# Reshaping a minibinder against a bS18 acetyltransferase

Our starting design was a 65-residue minibinder, modelled against the [ribosomal protein bS18]-alanine N-acetyltransferase from Bacillota. Its fifth strand paired with a target strand, and the face of its sheet rested against a target helix.

The target: MQMEDIPFICEIEQEAFTTPWTKGAFENELTNNQFAHYMIMDSGGEVAGYGGMWLIMEEAHVTNIAVRDSFRGRKLGERLMRELMKTAAFLGAIRMTLEVRASNYVAQNLYEKVGFRSVGVRRGYYTDNREDAVIMWADLPKRRKDSLGD

The starting binder: QIEEGEELIEDFPPELYVDDDGNRYIERARLFYNKEKGQFRLVVVYQNIKTGEVFRLTLRAPAFQ

Co-folded model of the target and the binder:
């Protein structure tokens, strides 16, 4: 993520979430958060999606992941998530966690497909409607580091 | 593509990825490092073998710690 990406990321945030992060929040992540890692996906000169995480010790905590509406239906969400997981493992993480709305079965099914499992619930987590969050964890693959690093 | 002040520090072997619909992609990952900025840049490219369509994923991060 670079400063010039942030306007496009904010557009995607507004499409994807009822409580999107602000421009200032992303600017702060870029300039002041040493744990923040943001992956930008582009195609044909357009920003198609992004995925962010905080890498702390051996754990990666997904902050935001979204695909632009015009790029949906191409399985890019799965591709982006799998690559974020590979990148986290390359950077030394052994596991990844995320929170997802209890009603968001589409995202939960995607996360299960790529190796996440539900382990708990945070009640009333989302401030807009007090919806519960499902807490999910995945063990991370070490393929890239193991296959190339000898 | 390499950027000013960067050097290529890792060029991962190409891999074949096949999605659930049977689409085939060549995955190519490269890691670049800028010593003056203390930053690395990971670039992963997926190219569809049949259509030539390209998706590129880019991460930039401090090298440590």
């Amino acid at each position: 993520m670079q400063m010039e990406d942030i306007p496009f990321i904010c557009e995607i945030e507004q499409e994807a979430f009822t409580t999107p992060w602000t421009k200032g929040a992303f600017e702060n992540e870029l300039t002041n958060n040493q744990f923040a890692h943001y992956m930008i996906m582009d195609s044909g000169g357009e920003v198609a999606g992004y995925g962010g995480m905080w890498l702390i010790m051996e754990e990666a905590h997904v902050t935001n992941i979204a695909v632009r509406d015009s790029f949906r239906g191409r399985k890019l969400g799965e591709r982006l998530m799998r690559e974020l997981m590979k990148t986290a493992a390359f950077l030394g993480a052994i596991r990844m966690t995320l929170e997802v709305r209890a009603s968001n079965y589409v995202a939960q099914n995607l996360y299960e497909k790529v190796g996440f499992r539900s382990v708990g619930v945070r009640r009333g987590y989302y401030t807009d409607n007090r919806e519960d969050a499902v807490i999910m964890w995945a063990d991370l693959p070490k393929r890239r580091k193991d296959s190339l690093g000898d | 593509q390499i950027e000013e002040g960067e050097e290529l520090i890792e060029d991962f072997p190409p891999e074949l990825y096949v999605d659930d619909d049977g689409n085939r992609y060549i995955e190519r990952a490269r890691l670049f490092y800028n010593k003056e900025k203390g930053q690395f840049r990971l670039v992963v490219v997926y190219q569809n073998i049949k259509t030539g369509e390209v998706f590129r994923l880019t991460l930039r991060a401090p090298a440590f710690q």

Binder residues R56 and T58 made backbone hydrogen bonds to the target's D42 and I40. Alongside them, F55, L57 and L59 reached between the target's strand and helix, with salt bridges scattered around the rim. Each variant was built on the best design so far, which we call the working design, and compared with it. All structures and outcomes came from computation, with nothing measured at the bench.

## E to R at position 10, D to Y at position 21

We began with E to R at position 10 and D to Y at position 21, and the variant ranked lower. E10, on the binder's first strand, had no lasting partner, while loop residue D21 had paired with target K75. The variant could not be placed reliably, so the cause stayed unclear, and we kept the starting design.

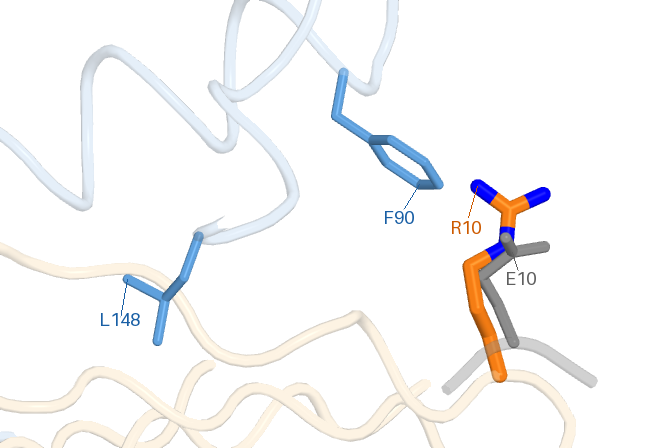
E to R at position 10 near target F90 and L148, with the old side chain gray, the new one orange and target residues blue. Here and below, any dashes link polar atoms that lie close in one sampled model; a bond that most other predictions lack is treated as absent in the text.

## D to H at position 20, E to M at position 53

Swapping D to H at position 20 and E to M at position 53 gave a far poorer predicted binder, which we dropped. The binder's D20, in a loop, had bridged to target K113 despite lying near the like-charged E78, and its E53 had bridged to target R74. Losing those attractions may have hurt, but the new binding mode was too uncertain to tell.

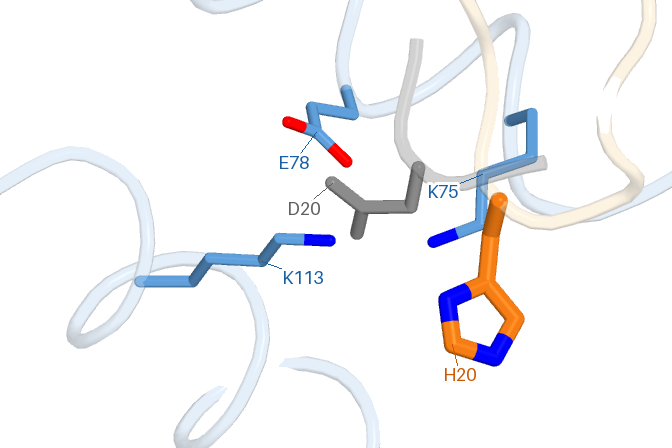
D to H at position 20, with target K75, E78 and K113.

## L to E at position 57, L to Y at position 59

On the fifth strand, L to E at position 57 with L to Y at position 59 ranked lower. L57 had nestled among target M39, M41, L80 and E83, and L59 against target H37, Y38, M39 and T87. Burying a charge in such greasy surroundings was plausibly costly, though no trustworthy arrangement emerged and the tyrosine may have contributed. Both leucines stayed.

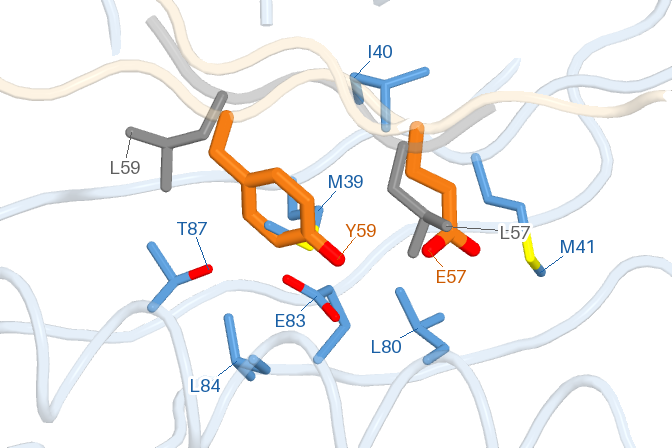
L to E at position 57 and L to Y at position 59, laid onto the earlier pose near target M39, M41, L80 and T87.

## L to F at position 57

A single swap, L to F at position 57, produced a better predicted binder. The ring kept the leucine's contacts with target M39, M41, L80 and E83 and also reached R79, although binder L59 slipped away from target Y38. A larger nonpolar side chain seemed to fill this space more fully. This became the working design.

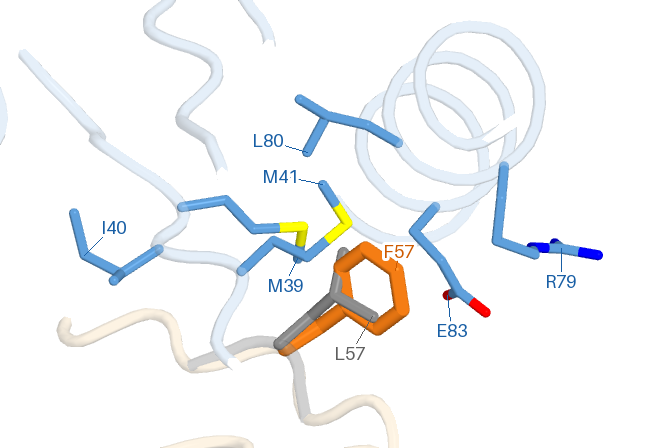
L to F at position 57, among target M39, M41, R79, L80 and E83.

## F to W at position 12, F to L at position 55

With F to W at position 12 and F to L at position 55, the variant ranked higher. In its loop, W12 still leaned on target F90 and exchanged R144 for K145. On the fifth strand, L55 retained target L76, gave up S43 and picked up M41 and R79. Either swap could have supplied the gain, and we carried both forward.

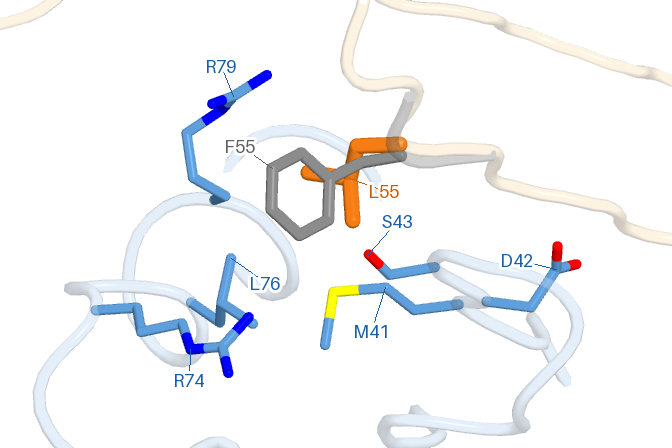
F to L at position 55, with target M41, S43, L76 and R79.

## E to A at position 15

E to A at position 15 left the ranking essentially unchanged. In the working design, this second-strand glutamate formed a salt bridge with target K145, whereas alanine made no persistent contact. That bridge apparently added little, as often happens when charges are exposed to water. We kept E15.

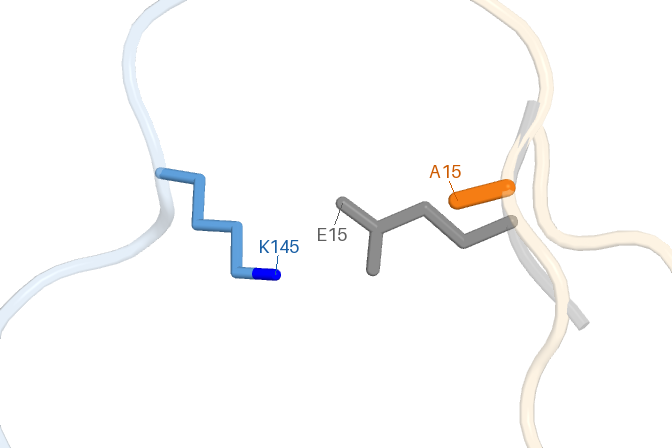
E to A at position 15, beside target K145.

## F to N at position 57

The variant with F to N at position 57 ranked far lower. Asparagine still touched target M39, M41 and E83, but no longer reached R79 or L80. A small polar amide probably left the space underfilled and paid a price for shedding water, consistent with phenylalanine's advantage over leucine. F57 remained.

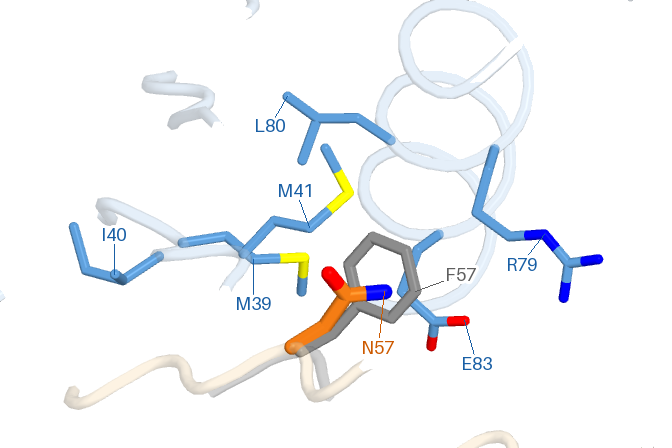
F to N at position 57, among target M39, M41, R79, L80 and E83.

## L to M at position 59, A to I at position 61

Further along that strand, L to M at position 59 and A to I at position 61 made a better predicted binder. M59 held on to target H37, M39 and T87, recovered Y38 and extended to M53. Where A61 had only grazed target H37, I61 settled against both H37 and L91. Fuller nonpolar packing was the likely reason, though we could not divide the credit. Both swaps joined the working design.

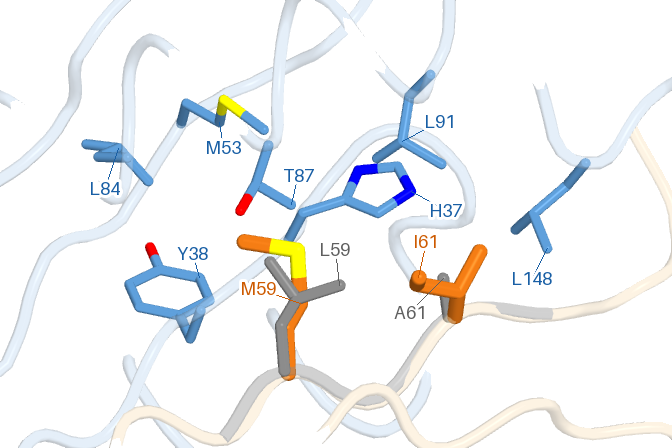
L to M at position 59 and A to I at position 61, with target H37, Y38, M53, T87 and L91.

## A to V at position 29, V to T at position 44

Pairing A to V at position 29 with V to T at position 44 brought no real change in rank. Position 29, on the third strand, had no regular target contact either way. On the fourth, T44 lay against target E83 as valine had and added a hydrogen bond, while binder L42 shifted from target T87 to F90. The new bond came with no net benefit, so neither swap was kept.

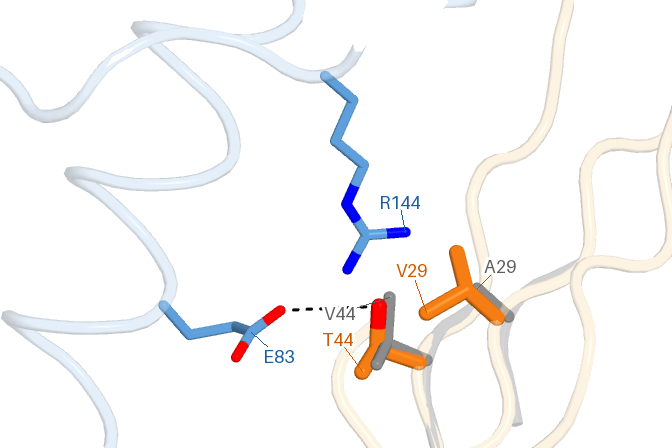
A to V at position 29 and V to T at position 44, with target E83 and R144.

## D to Y at position 21, T to M at position 58

D to Y at position 21, this time with T to M at position 58, ranked about level and was set aside. Y21 traded the salt bridge to target K75 for packing against it, plus hydrogen bonds to target E78 and K113. M58 preserved the backbone bond to target I40. Binder D20 also gained a bridge to target R82, so gains and losses may have cancelled.

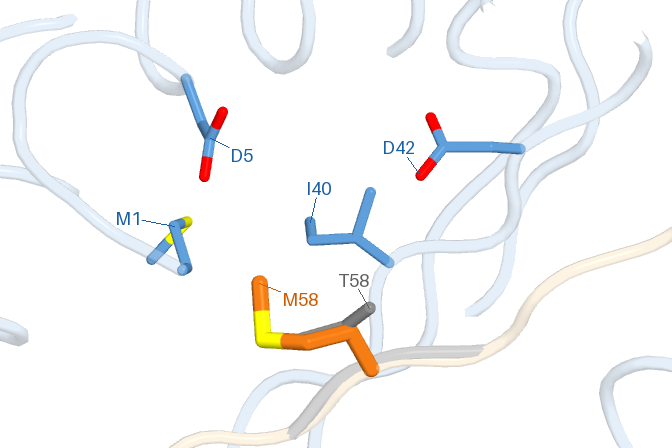
T to M at position 58, near target M1, D5, I40 and D42.

## R to Q at position 56, R to Y at position 60

Predicted binding held steady after R to Q at position 56 and R to Y at position 60. Q56 stopped packing against target D42 but maintained the backbone bond, and Y60 touched target M1 as well as Q2. Elsewhere, binder E27 lost its bridge to target K86. The strand pairing evidently survived without these arginines, but we left them in place.

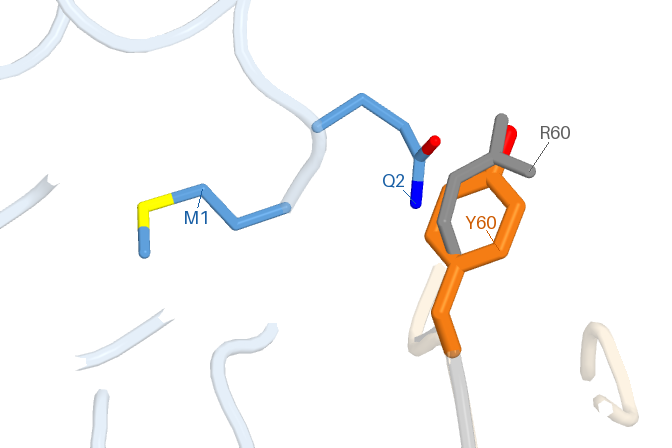
R to Y at position 60, beside target M1 and Q2.

## E to Y at position 27, F to Y at position 40

E to Y at position 27 and F to Y at position 40 roughly tied with the working design, which stayed. On the third strand, E27's salt bridges to target K86 and R144 gave way to glancing contacts. On the fourth, position 40 lost touch with target L148. Binder Y17 gained a hydrogen bond to target R79, but other contacts loosened, so the interface did not readily explain the tie.

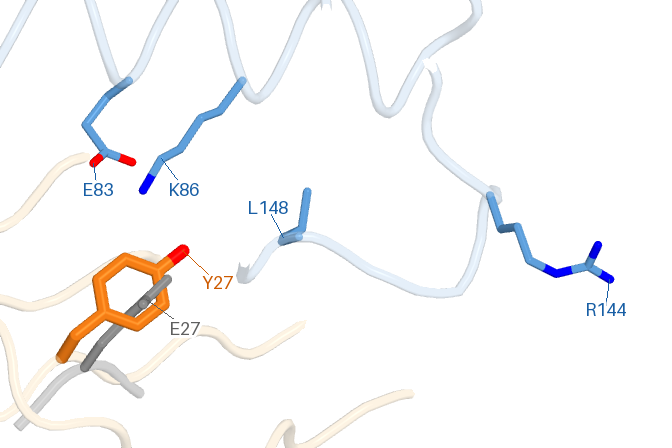
E to Y at position 27, with target E83, K86, R144 and L148.

## R to A at position 60, F to L at position 64

The ranking hardly moved with R to A at position 60 and F to L at position 64. R60 had rested on target Q2, which alanine merely brushed, and position 64, in the binder's tail, lost its faint contact with target Q34. Binder Q39 picked up a hydrogen bond to target Q2, perhaps compensating. We adopted neither swap.

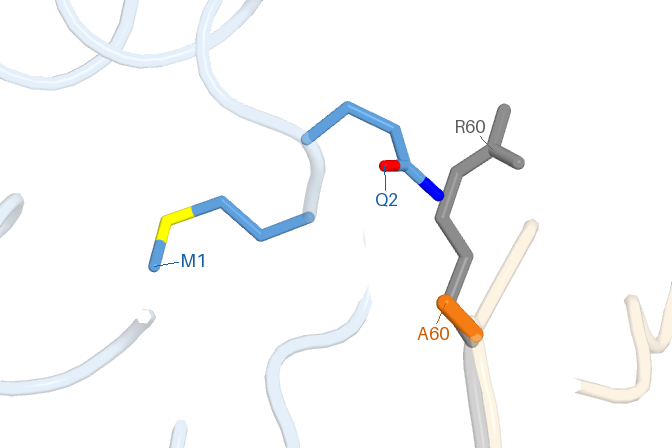
R to A at position 60, beside target M1 and Q2.

## F to I at position 64

On its own, F to I at position 64 gave a comparable predicted binder. Phenylalanine had only skimmed target Q34, and isoleucine found no stable partner, suggesting that this position contributed little. F64 stayed.

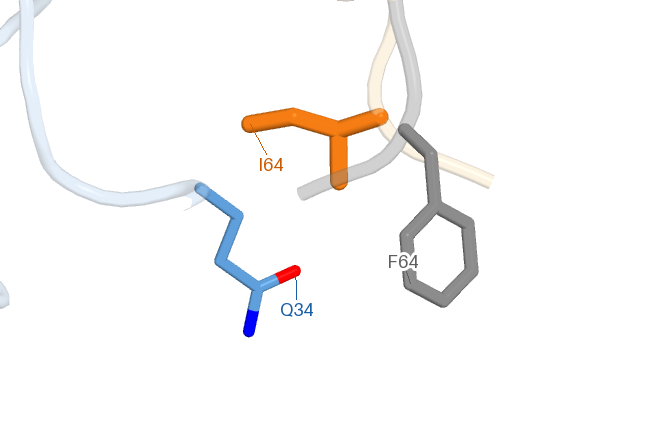
F to I at position 64, near target Q34.

## E to I at position 53

E to I at position 53 ranked about the same and was not retained. The salt bridge to target R74 disappeared, leaving I53 in light contact with target S43, to which binder V54 gained a backbone hydrogen bond. The bridge therefore looked dispensable here, making its loss alone a doubtful explanation for the earlier large drop involving positions 20 and 53.

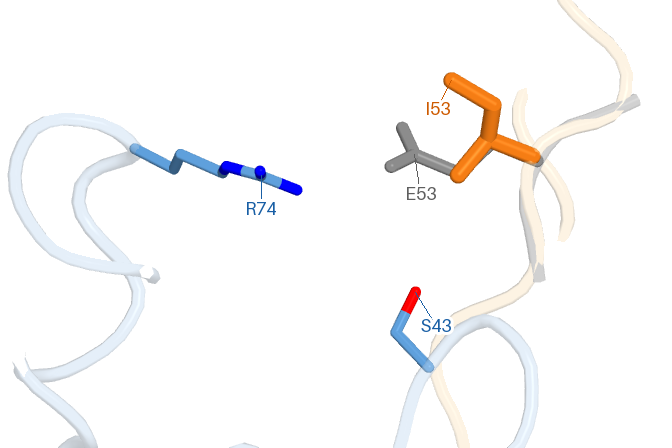
E to I at position 53, with target S43 and R74.

## D to W at position 20, L to V at position 55

Combining D to W at position 20 with L to V at position 55 yielded a poorer predicted binder. W20 gave up the salt bridge to target K113, though it lay against E78, R82 and K113 and hydrogen-bonded to E78. The shorter V55 kept target M41 but lost L76 and R79. Either the missing charge or the thinner packing could have been responsible, and we discarded both swaps.

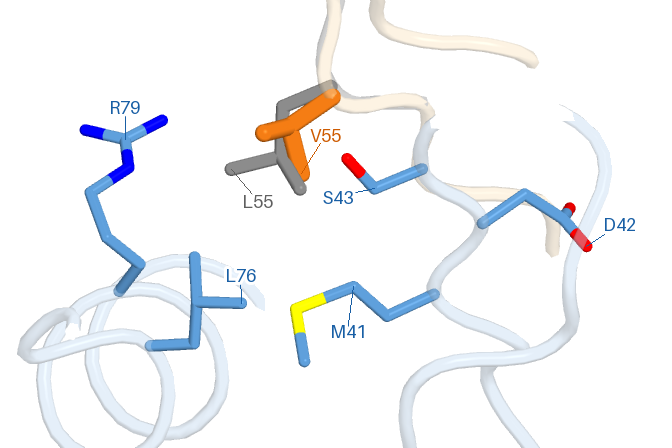
L to V at position 55, with target M41, S43, L76 and R79.

## The final design and what this target wants

The best design combined F to W at position 12, F to L at position 55, L to F at position 57, L to M at position 59 and A to I at position 61. It ranked far higher than the start, with a confidently predicted interface.

Its sequence: QIEEGEELIEDWPPELYVDDDGNRYIERARLFYNKEKGQFRLVVVYQNIKTGEVLRFTMRIPAFQ

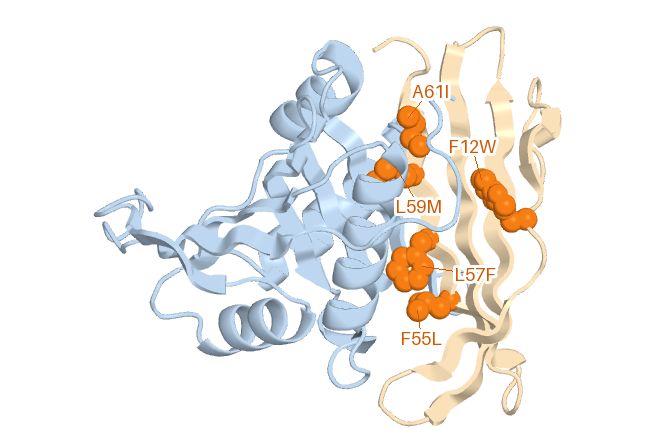
The final complex, with the target pale blue, the binder pale orange and side chains that differ from the start as orange spheres.

The predictions favored a binder strand paired through its backbone at positions 56 and 58, presenting nonpolar side chains between the target's sheet and helix. Position 57 gave the clearest evidence, preferring phenylalanine against target M39, M41, R79 and L80. Around it, the favored set was leucine at 55, methionine at 59 and isoleucine at 61, with tryptophan at 12 on target F90, although each of these arrived in a pair.

Swaps at binder positions 15, 60 and 64 mattered little, and extra polar contacts brought no evident reward. Aspartate at 20 seemed worth preserving, since both variants lacking it ranked lower, though each carried another swap. Above all, the predictions argued against a small polar residue at 57 and, more tentatively, against a charge there or a side chain at 55 too short to reach the target's helix.